Interviewer: An arginine on a helix sits amid this site on phosphoribosyl-ATP pyrophosphatase from Metallosphaera sedula. The binder is an antibody Fv.

Target: MTDVLEELSGIIAQRLREMPEGSYTASLAKKGKGYVARKVGEEAVEVVVASLSEGRERVVSETADLIYHLLVLLAMEGISLDEVRDELRRRMK

Starting antibody: VH: EVQLVESGGGLVQPGGSLRLSCAASGFTFSYYWMNWVRQAPGKGLEWVGQIETKVGGGTTHYAESVKGRFTISRDDSKNSLYLQMNSLKTEDTAVYYCARQGIQFDELIVYWGQGTTVTVSS VL: DIVMTQTPLSLSVTPGQPASISCKSSQSLAHKMHGNAVNWVLQKPGQSPQRLIYEGTKRASGVPDRFSGSGSGTDFTLKISRVEAEDVGVYYCMQLLDFLTFGQGTKLEIK

Predicted starting complex, target first:
Amino acid sequence: MTDVLEELSGIIAQRLREMPEGSYTASLAKKGKGYVARKVGEEAVEVVVASLSEGRERVVSETADLIYHLLVLLAMEGISLDEVRDELRRRMK
Amino acid sequence: EVQLVESGGGLVQPGGSLRLSCAASGFTFSYYWMNWVRQAPGKGLEWVGQIETKVGGGTTHYAESVKGRFTISRDDSKNSLYLQMNSLKTEDTAVYYCARQGIQFDELIVYWGQGTTVTVSS
Amino acid sequence: DIVMTQTPLSLSVTPGQPASISCKSSQSLAHKMHGNAVNWVLQKPGQSPQRLIYEGTKRASGVPDRFSGSGSGTDFTLKISRVEAEDVGVYYCMQLLDFLTFGQGTKLEIK
């Protein structure tokens, strides 16, 4: 059973490769890496705000948005989710 | 170009079975959710069911009117979607469409196939 | 289930005149990233449904600019600025937020 992050990464990669009409992921690619990097920063700030002043459901929602945009940025950089997992595992010993 | 071609329709008696196929091309089939939608003669569109990507577990969902009688499956190696219809009733008479859907937060546009006709009549 | 209600169910229009079709959902279709989870499709006589509008407001590729979508939340409208003979058929709104459900359809005819 593949976890949801790995599934999502695969979908994102396919969307970036095929650029289908109506894809939000494809639209991010058209706007460019700088735009996506800015979206990552914006979603990170929204997680902070949700944590400090909104509540559990908003923290979950904004965290999901942050993770999604991070995965898009990684895909645009040619970095697999496994590379990030391997680095985290190395730091855990 | 995205193409979805249904086949396997025909005439069948009530209580009978039929298997529909949908051949997909022009996109990477394995990364899309797929739906079956039907249209009875002179009536509107009715959702039949959905299958998620196999990477995500291949979860299926069905309209109440067909639950327990219809089974959706997919074969990503053949770029094909299937609908197994058992215990058919006259109200299942319809044109059946396969429909490609993206995941909810990425793509909110549906691509439609050509349709295949199922007639359930004694 | 999300219920989609279309009005009118039938529309007869003189060529060159505008047409408007309304669609209301039983709950909000707002989507954080995509505006609204609504498609409009046209089914021409004897054909399968074809894409017109997605996300409530965006024209699909190849759709003439006389077609436009508007609305948000629970209320959506499809407009045709000048109806042409090729526009005849049945128009459906549909939601994609929770599986798929469809409006009843609006049959457009030329008078």
């Amino acid at each position: 059973m593949t976890d949801v992050l790995e599934e999502l990464s695969g979908i994102i990669a396919q969307r970036l490769r095929e650029m289908p009409e109506g894809s939000y992921t494809a639209s991010l690619a058209k706007k460019g890496k700088g735009y996506v990097a800015r979206k990552v920063g914006e979603e990170a700030v929204e997680v902070v705000v949700a944590s400090l002043s909104e509540g559990r459901e908003r923290v979950v929602s904004e965290t999901a948005d942050l993770i999604y945009h991070l995965l898009v940025l990684l895909a645009m950089e040619g970095i697999s989710l496994d590379e990030v997992r391997d680095e985290l595992r190395r730091r855990m010993k | 170009e995205v193409q979805l071609v249904e086949s396997g329709g025909g005439l069948v008696q009530p209580g009978g079975s039929l298997r529909l196929s949908c051949a997909a091309s022009g996109f990477t089939f394995s990364y899309y959710w797929m739906n079956w939608v039907r249209q009875a003669p002179g009536k509107g569109l009715e959702w039949v069911g959905q299958i998620e990507t196999k990477v995500g577990g291949g979860t299926t969902h069905y309209a109440e009117s067909v639950k327990g009688r219809f089974t959706i499956s997919r074969d990503d190696s053949k770029n094909s979607l299937y609908l197994q219809m058992n215990s058919l009733k006259t109200e299942d008479t319809a044109v059946y469409y396969c429909a490609r859907q993206g995941i909810q937060f990425d793509e909110l546009i549906v691509y439609w196939g050509q349709g295949t006709t199922v007639t359930v009549s004694s | 289930d999300i219920v989609m209600t279309q009005t009118p169910l039938s529309l007869s229009v003189t060529p060159g005149q505008p047409a408007s079709i309304s669609c209301k959902s039983s709950q909000s279709l707002a989507h954080k990233m995509h505006g609204n989870a609504v498609n409009w499709v046209l089914q021409k006589p004897g054909q399968s449904p074809q894409r017109l509008i997605y996300e409530g407001t965006k024209r699909a590729s190849g759709v003439p600019d006389r077609f436009s979508g508007s609305g948000s939340g629970t209320d959506f409208t499809l407009k045709i600025s000048r109806v042409e003979a090729e526009d005849v058929g049945v128009y459906y709104c549909m939601q994609l937020l929770d599986f798929l459900t469809f409006g009843q359809g609006t049959k457009l005819e030329i008078k």

How do they meet?

Designer: Every structure and outcome here is a computational prediction, with no assay behind it. Antibody residues carry HC or LC, for heavy or light chain, numbered sequentially along each; unprefixed residues are the target's. That arginine, R15, forms a salt bridge with HC D106. HC Y31 lies against G10, I11 and Q14, while LC K32 pairs with the acidic E43, E62 and D65. This design is our reference until a candidate betters it.

Interviewer: What do HC D106S and HC E107W do in CDR-H3?

Designer: They are expected to reduce affinity. The aspartate bridged to R15 and hydrogen-bonded to S23 and T25, and the glutamate rested on G22 and S23. No reliable pose emerges, so the new contacts are unknown.

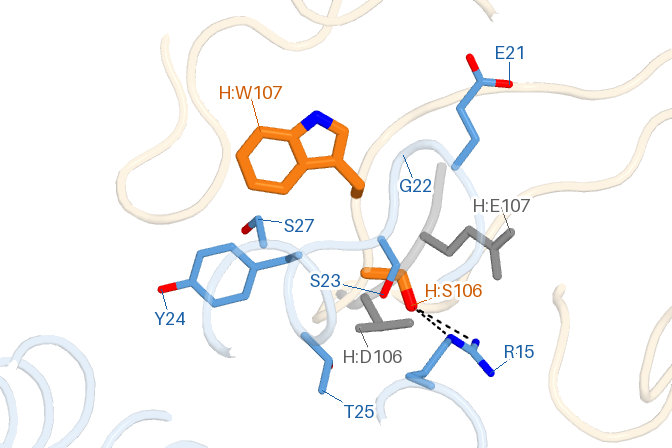
HC D106S and HC E107W near R15 and S23, with old side chains gray, new ones orange and target residues blue. The close-ups each come from a single predicted structure, whose polar contacts are dashed; the discussion ignores those that don't recur across predictions.

Interviewer: And HC D106A with HC Y111M?

Designer: Predicted affinity holds about level. Alanine gives up the salt bridge but makes a backbone hydrogen bond with Y24, and methionine drops a bond to E21. The bridge appears dispensable here.

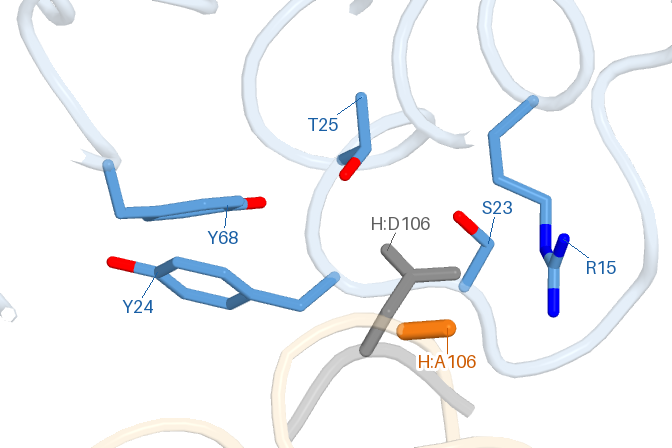
HC D106A beside R15, S23 and Y24.

Interviewer: What about HC V55Y and LC A60N, in each chain's second CDR?

Designer: Little change in affinity is expected. Tyrosine leans on E7 as valine did, and asparagine loses only a faint touch on E21. The extra bulk seems to add little.

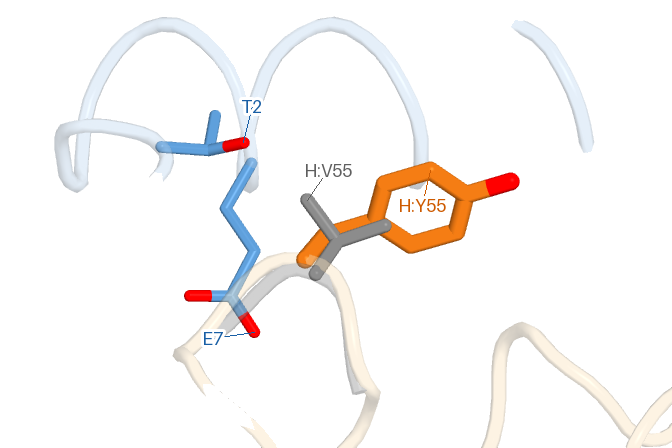
HC V55Y near T2 and E7.

Interviewer: HC Y31W and LC M33F, in the first CDRs?

Designer: This pair is expected to enhance affinity, and it becomes the reference. Tryptophan loses a backbone bond to R15 but covers E7 as well as G10, I11 and Q14. Phenylalanine keeps Y24 and trades Y68 for D65 and H69. Nearby, HC Y32 now hydrogen-bonds to R15. Broad rings plausibly suit these helical surfaces, though neither mutation can be credited alone.

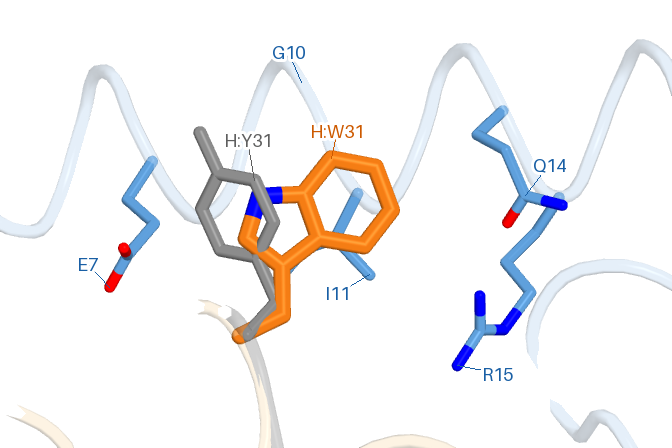
HC Y31W by E7, G10, I11 and Q14, with the old binder laid onto the new pose.

Interviewer: How do HC W31M and LC K32N fare?

Designer: Affinity is expected to fall. Methionine no longer reaches E7. The lysine paired with E43, E46, E62 and D65, whereas neutral asparagine only hydrogen-bonds to D65, probably leaving that acidic cluster poorly compensated.

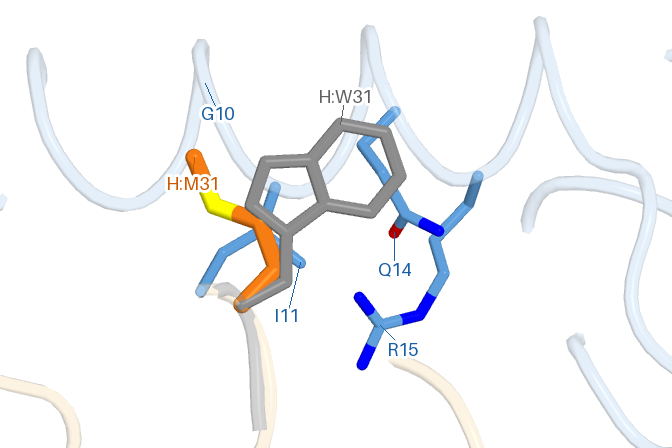
HC W31M by G10, I11 and Q14, with the old binder laid onto the new pose.

Interviewer: And HC W31D with LC K32R?

Designer: A large reduction in affinity is predicted, with no trustworthy pose to explain it. Arginine keeps the positive charge, but aspartate would seem a poor substitute for a ring lying on I11 and acidic E7.

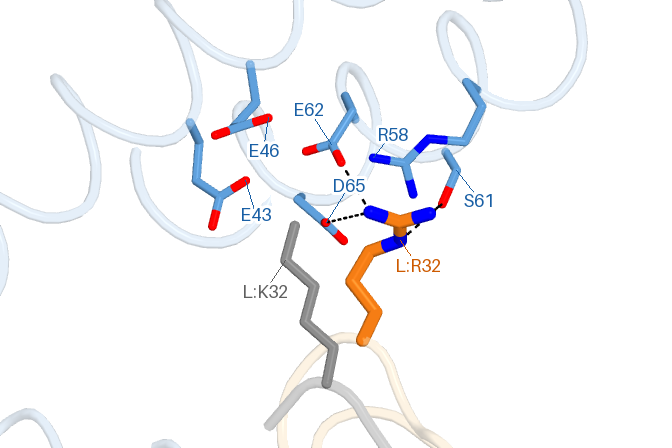
LC K32R near E43, E46, E62 and D65.

Interviewer: HC F105V in CDR-H3, with LC Y54Q in the framework?

Designer: They are expected to reduce affinity. Valine still meets Y68, but glutamine only grazes E21, where tyrosine covered E21 and G22. Removing two rings likely thins the packing.

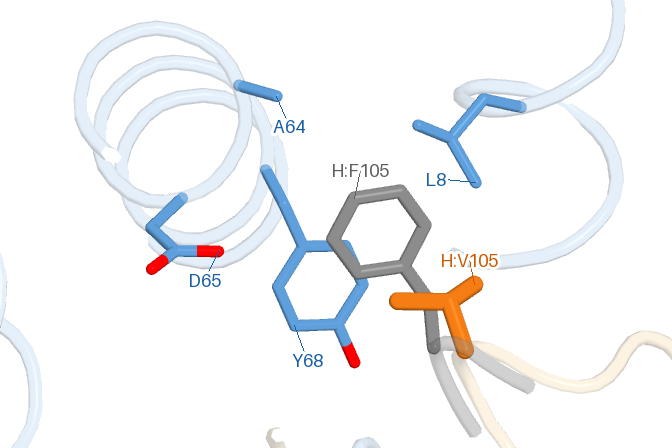
HC F105V near L8 and Y68.

Interviewer: What happens with HC Y32F and, in CDR-L2, LC S61R?

Designer: Predicted affinity drops sharply. Phenylalanine rests against R15 but lacks the hydroxyl to hydrogen-bond with it, and arginine loses serine's backbone bond to E21. Either loss could matter.

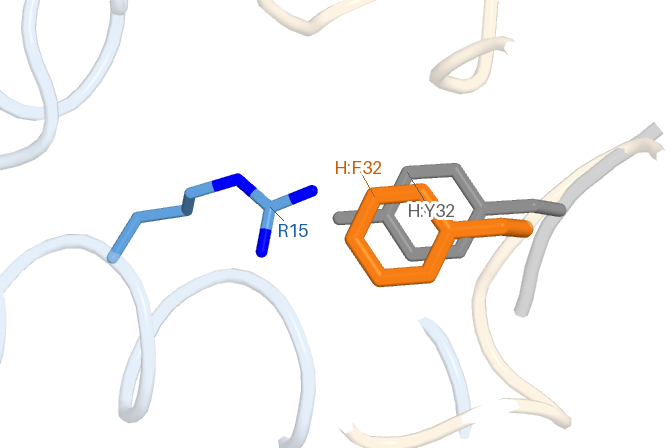
HC Y32F beside R15.

Interviewer: HC S30Y with HC W31L?

Designer: This candidate is expected to reduce affinity greatly. Serine brushed E7, and tyrosine finds no lasting partner. Leucine retains I11 and Q14 but leaves E7 and G10. Glycine has no side chain, so that stretch of helix may favor a flat ring.

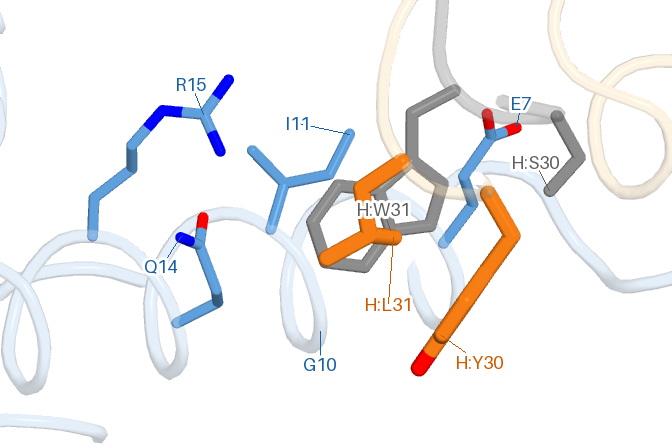
HC W31L and HC S30Y near E7, G10, I11 and Q14.

Interviewer: And HC Y32I with HC E107D?

Designer: Much weaker binding is predicted. The shorter acid preserves the salt bridge that HC E107 makes to R15 in the reference, while isoleucine scarcely reaches R15. That points tentatively to the lost tyrosine hydrogen bond.

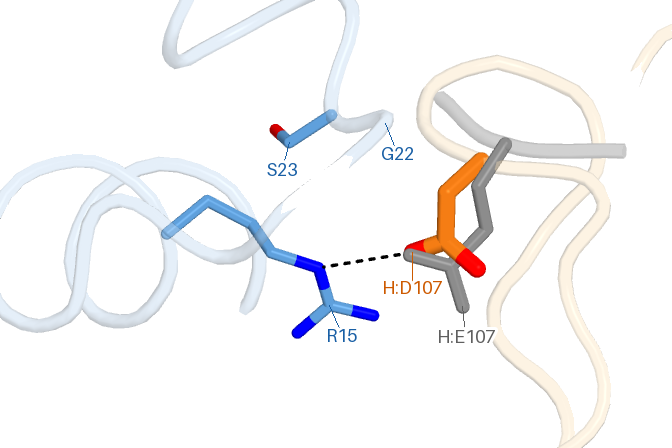
HC E107D near R15, G22 and S23.

Interviewer: What of HC G58Y in CDR-H2 and HC I103P in CDR-H3?

Designer: They are expected to enhance affinity, and both enter the reference. The contacts don't explain why: HC position 58 has no stable target partner before or after, and proline only skims I11 and R15, where isoleucine sat against I11. Proline might stiffen the loop usefully.

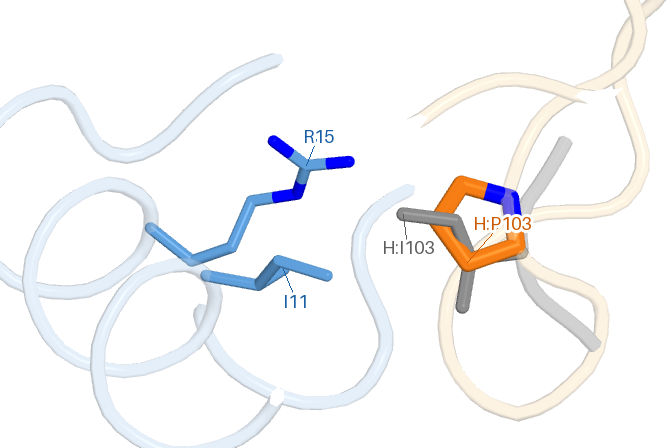
HC I103P beside I11 and R15.

Interviewer: HC I109N with LC Y54R?

Designer: Expected affinity stays about the same. Asparagine sheds faint CDR-H3 contacts with E21 and G22, and arginine keeps tyrosine's contact with G22, though not E21. A ring seems optional at LC position 54.

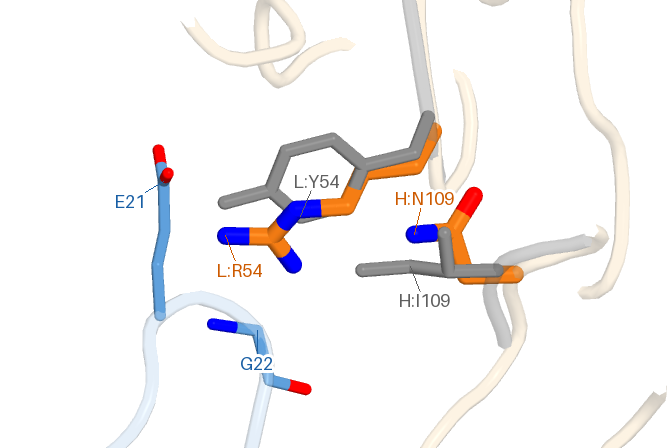
LC Y54R and HC I109N near E21 and G22.

Interviewer: How about HC W31F and HC P103H?

Designer: These are expected to reduce affinity. Phenylalanine meets the same residues as tryptophan, and histidine settles on I11. However, HC V55 leaves T2 and HC R100 comes near R15, so repulsion between positive charges may contribute.

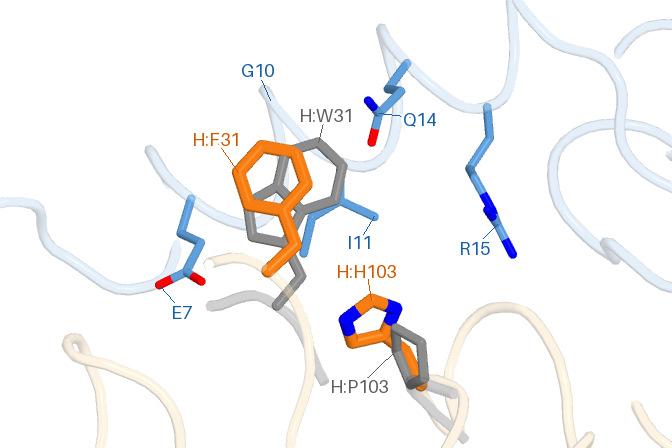
HC W31F and HC P103H near G10, I11, Q14 and R15.

Interviewer: HC T53S in CDR-H2, with LC D98S in CDR-L3?

Designer: Enhanced affinity is expected, making this the reference. Neither position holds the target before or after, but neighboring HC K54 gains a salt bridge to E7, suggesting an indirect benefit.

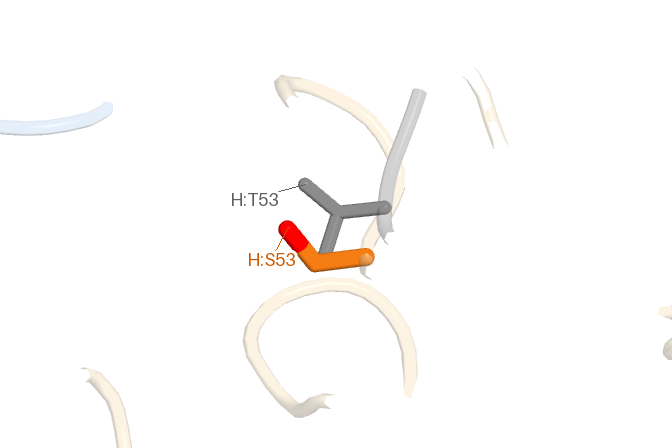
HC T53S, with no target residue close enough to draw.

Interviewer: What do HC Y32A and LC S61R give?

Designer: Lower predicted affinity. Arginine makes a backbone bond to E21 this time, but alanine loses the hydrogen bond to R15, and HC R100 approaches that like charge. The tyrosine again looks valuable.

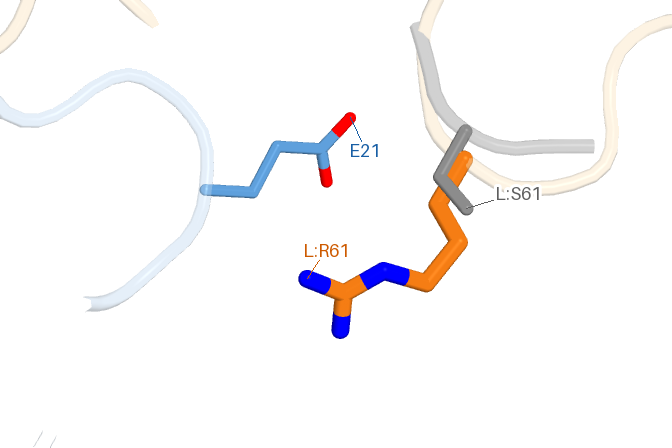
LC S61R beside E21.

Interviewer: And HC Y32D with HC D106K?

Designer: They are expected to reduce affinity steeply. The new aspartate hardly contacts R15. Lysine lies against Y24 and Y68, forfeiting the R15 salt bridge and the bonds to S23 and T25. Since alanine was tolerated at HC position 106, the reversed charge or the missing tyrosine is a likelier cause.

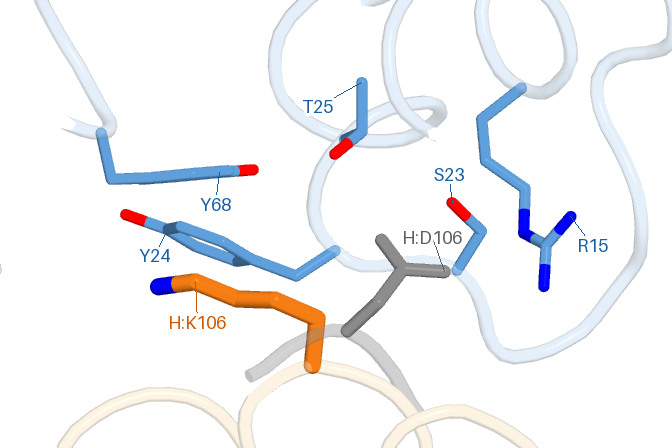
HC D106K near R15, Y24 and Y68.

Interviewer: HC W31L with HC Y32D?

Designer: A large loss of affinity is predicted. Aspartate does form a salt bridge with R15, but leucine uncovers G10, and HC K54 loses T2 and E7. A charge pair apparently cannot make up for the two rings.

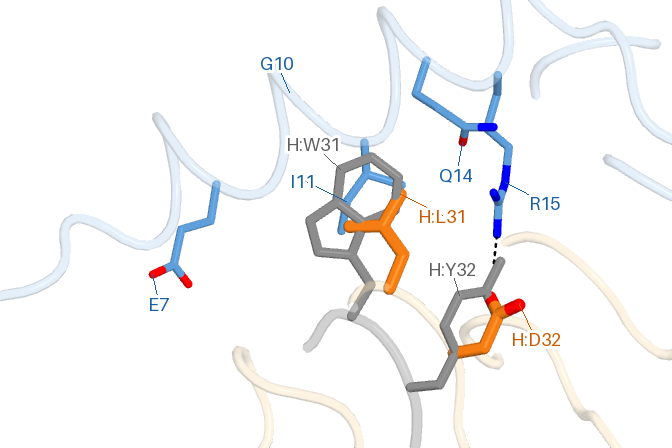
HC W31L and HC Y32D near G10, I11, Q14 and R15.

Interviewer: Which design comes out best?

Designer: The current reference, with far better predicted affinity than the start and a confidently modelled interface. It carries HC Y31W, HC T53S, HC G58Y, HC I103P, LC M33F and LC D98S.

Final antibody: VH: EVQLVESGGGLVQPGGSLRLSCAASGFTFSWYWMNWVRQAPGKGLEWVGQIESKVGGYTTHYAESVKGRFTISRDDSKNSLYLQMNSLKTEDTAVYYCARQGPQFDELIVYWGQGTTVTVSS VL: DIVMTQTPLSLSVTPGQPASISCKSSQSLAHKFHGNAVNWVLQKPGQSPQRLIYEGTKRASGVPDRFSGSGSGTDFTLKISRVEAEDVGVYYCMQLLSFLTFGQGTKLEIK

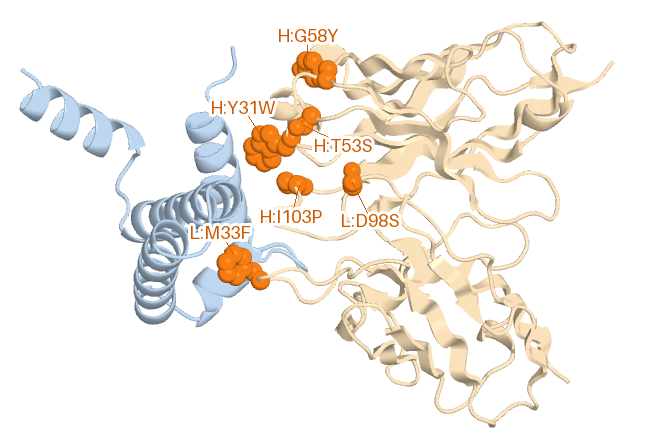
The final complex, with the target pale blue, the binder pale orange and mutated side chains as orange spheres.

Interviewer: So what does this target want from a binder?

Designer: The mutations come in pairs, so individual preferences are inferences. The predictions favor tryptophan at HC position 31, spread over G10, I11 and Q14, and tyrosine at HC position 32, hydrogen-bonded to R15. Every candidate replacing either is expected to bind more weakly. They also favor LC K32 at the acidic cluster, with the rings of LC F33 on Y24 and H69 and HC F105 on Y68.

HC D106 and HC E107 supply negative charge around R15, although the former can yield to alanine. HC P103, HC S53, HC Y58 and LC S98 may help indirectly. The predictions argue against shrinking the CDR-H1 aromatics, neutralizing LC K32 or bringing positive charge close to R15.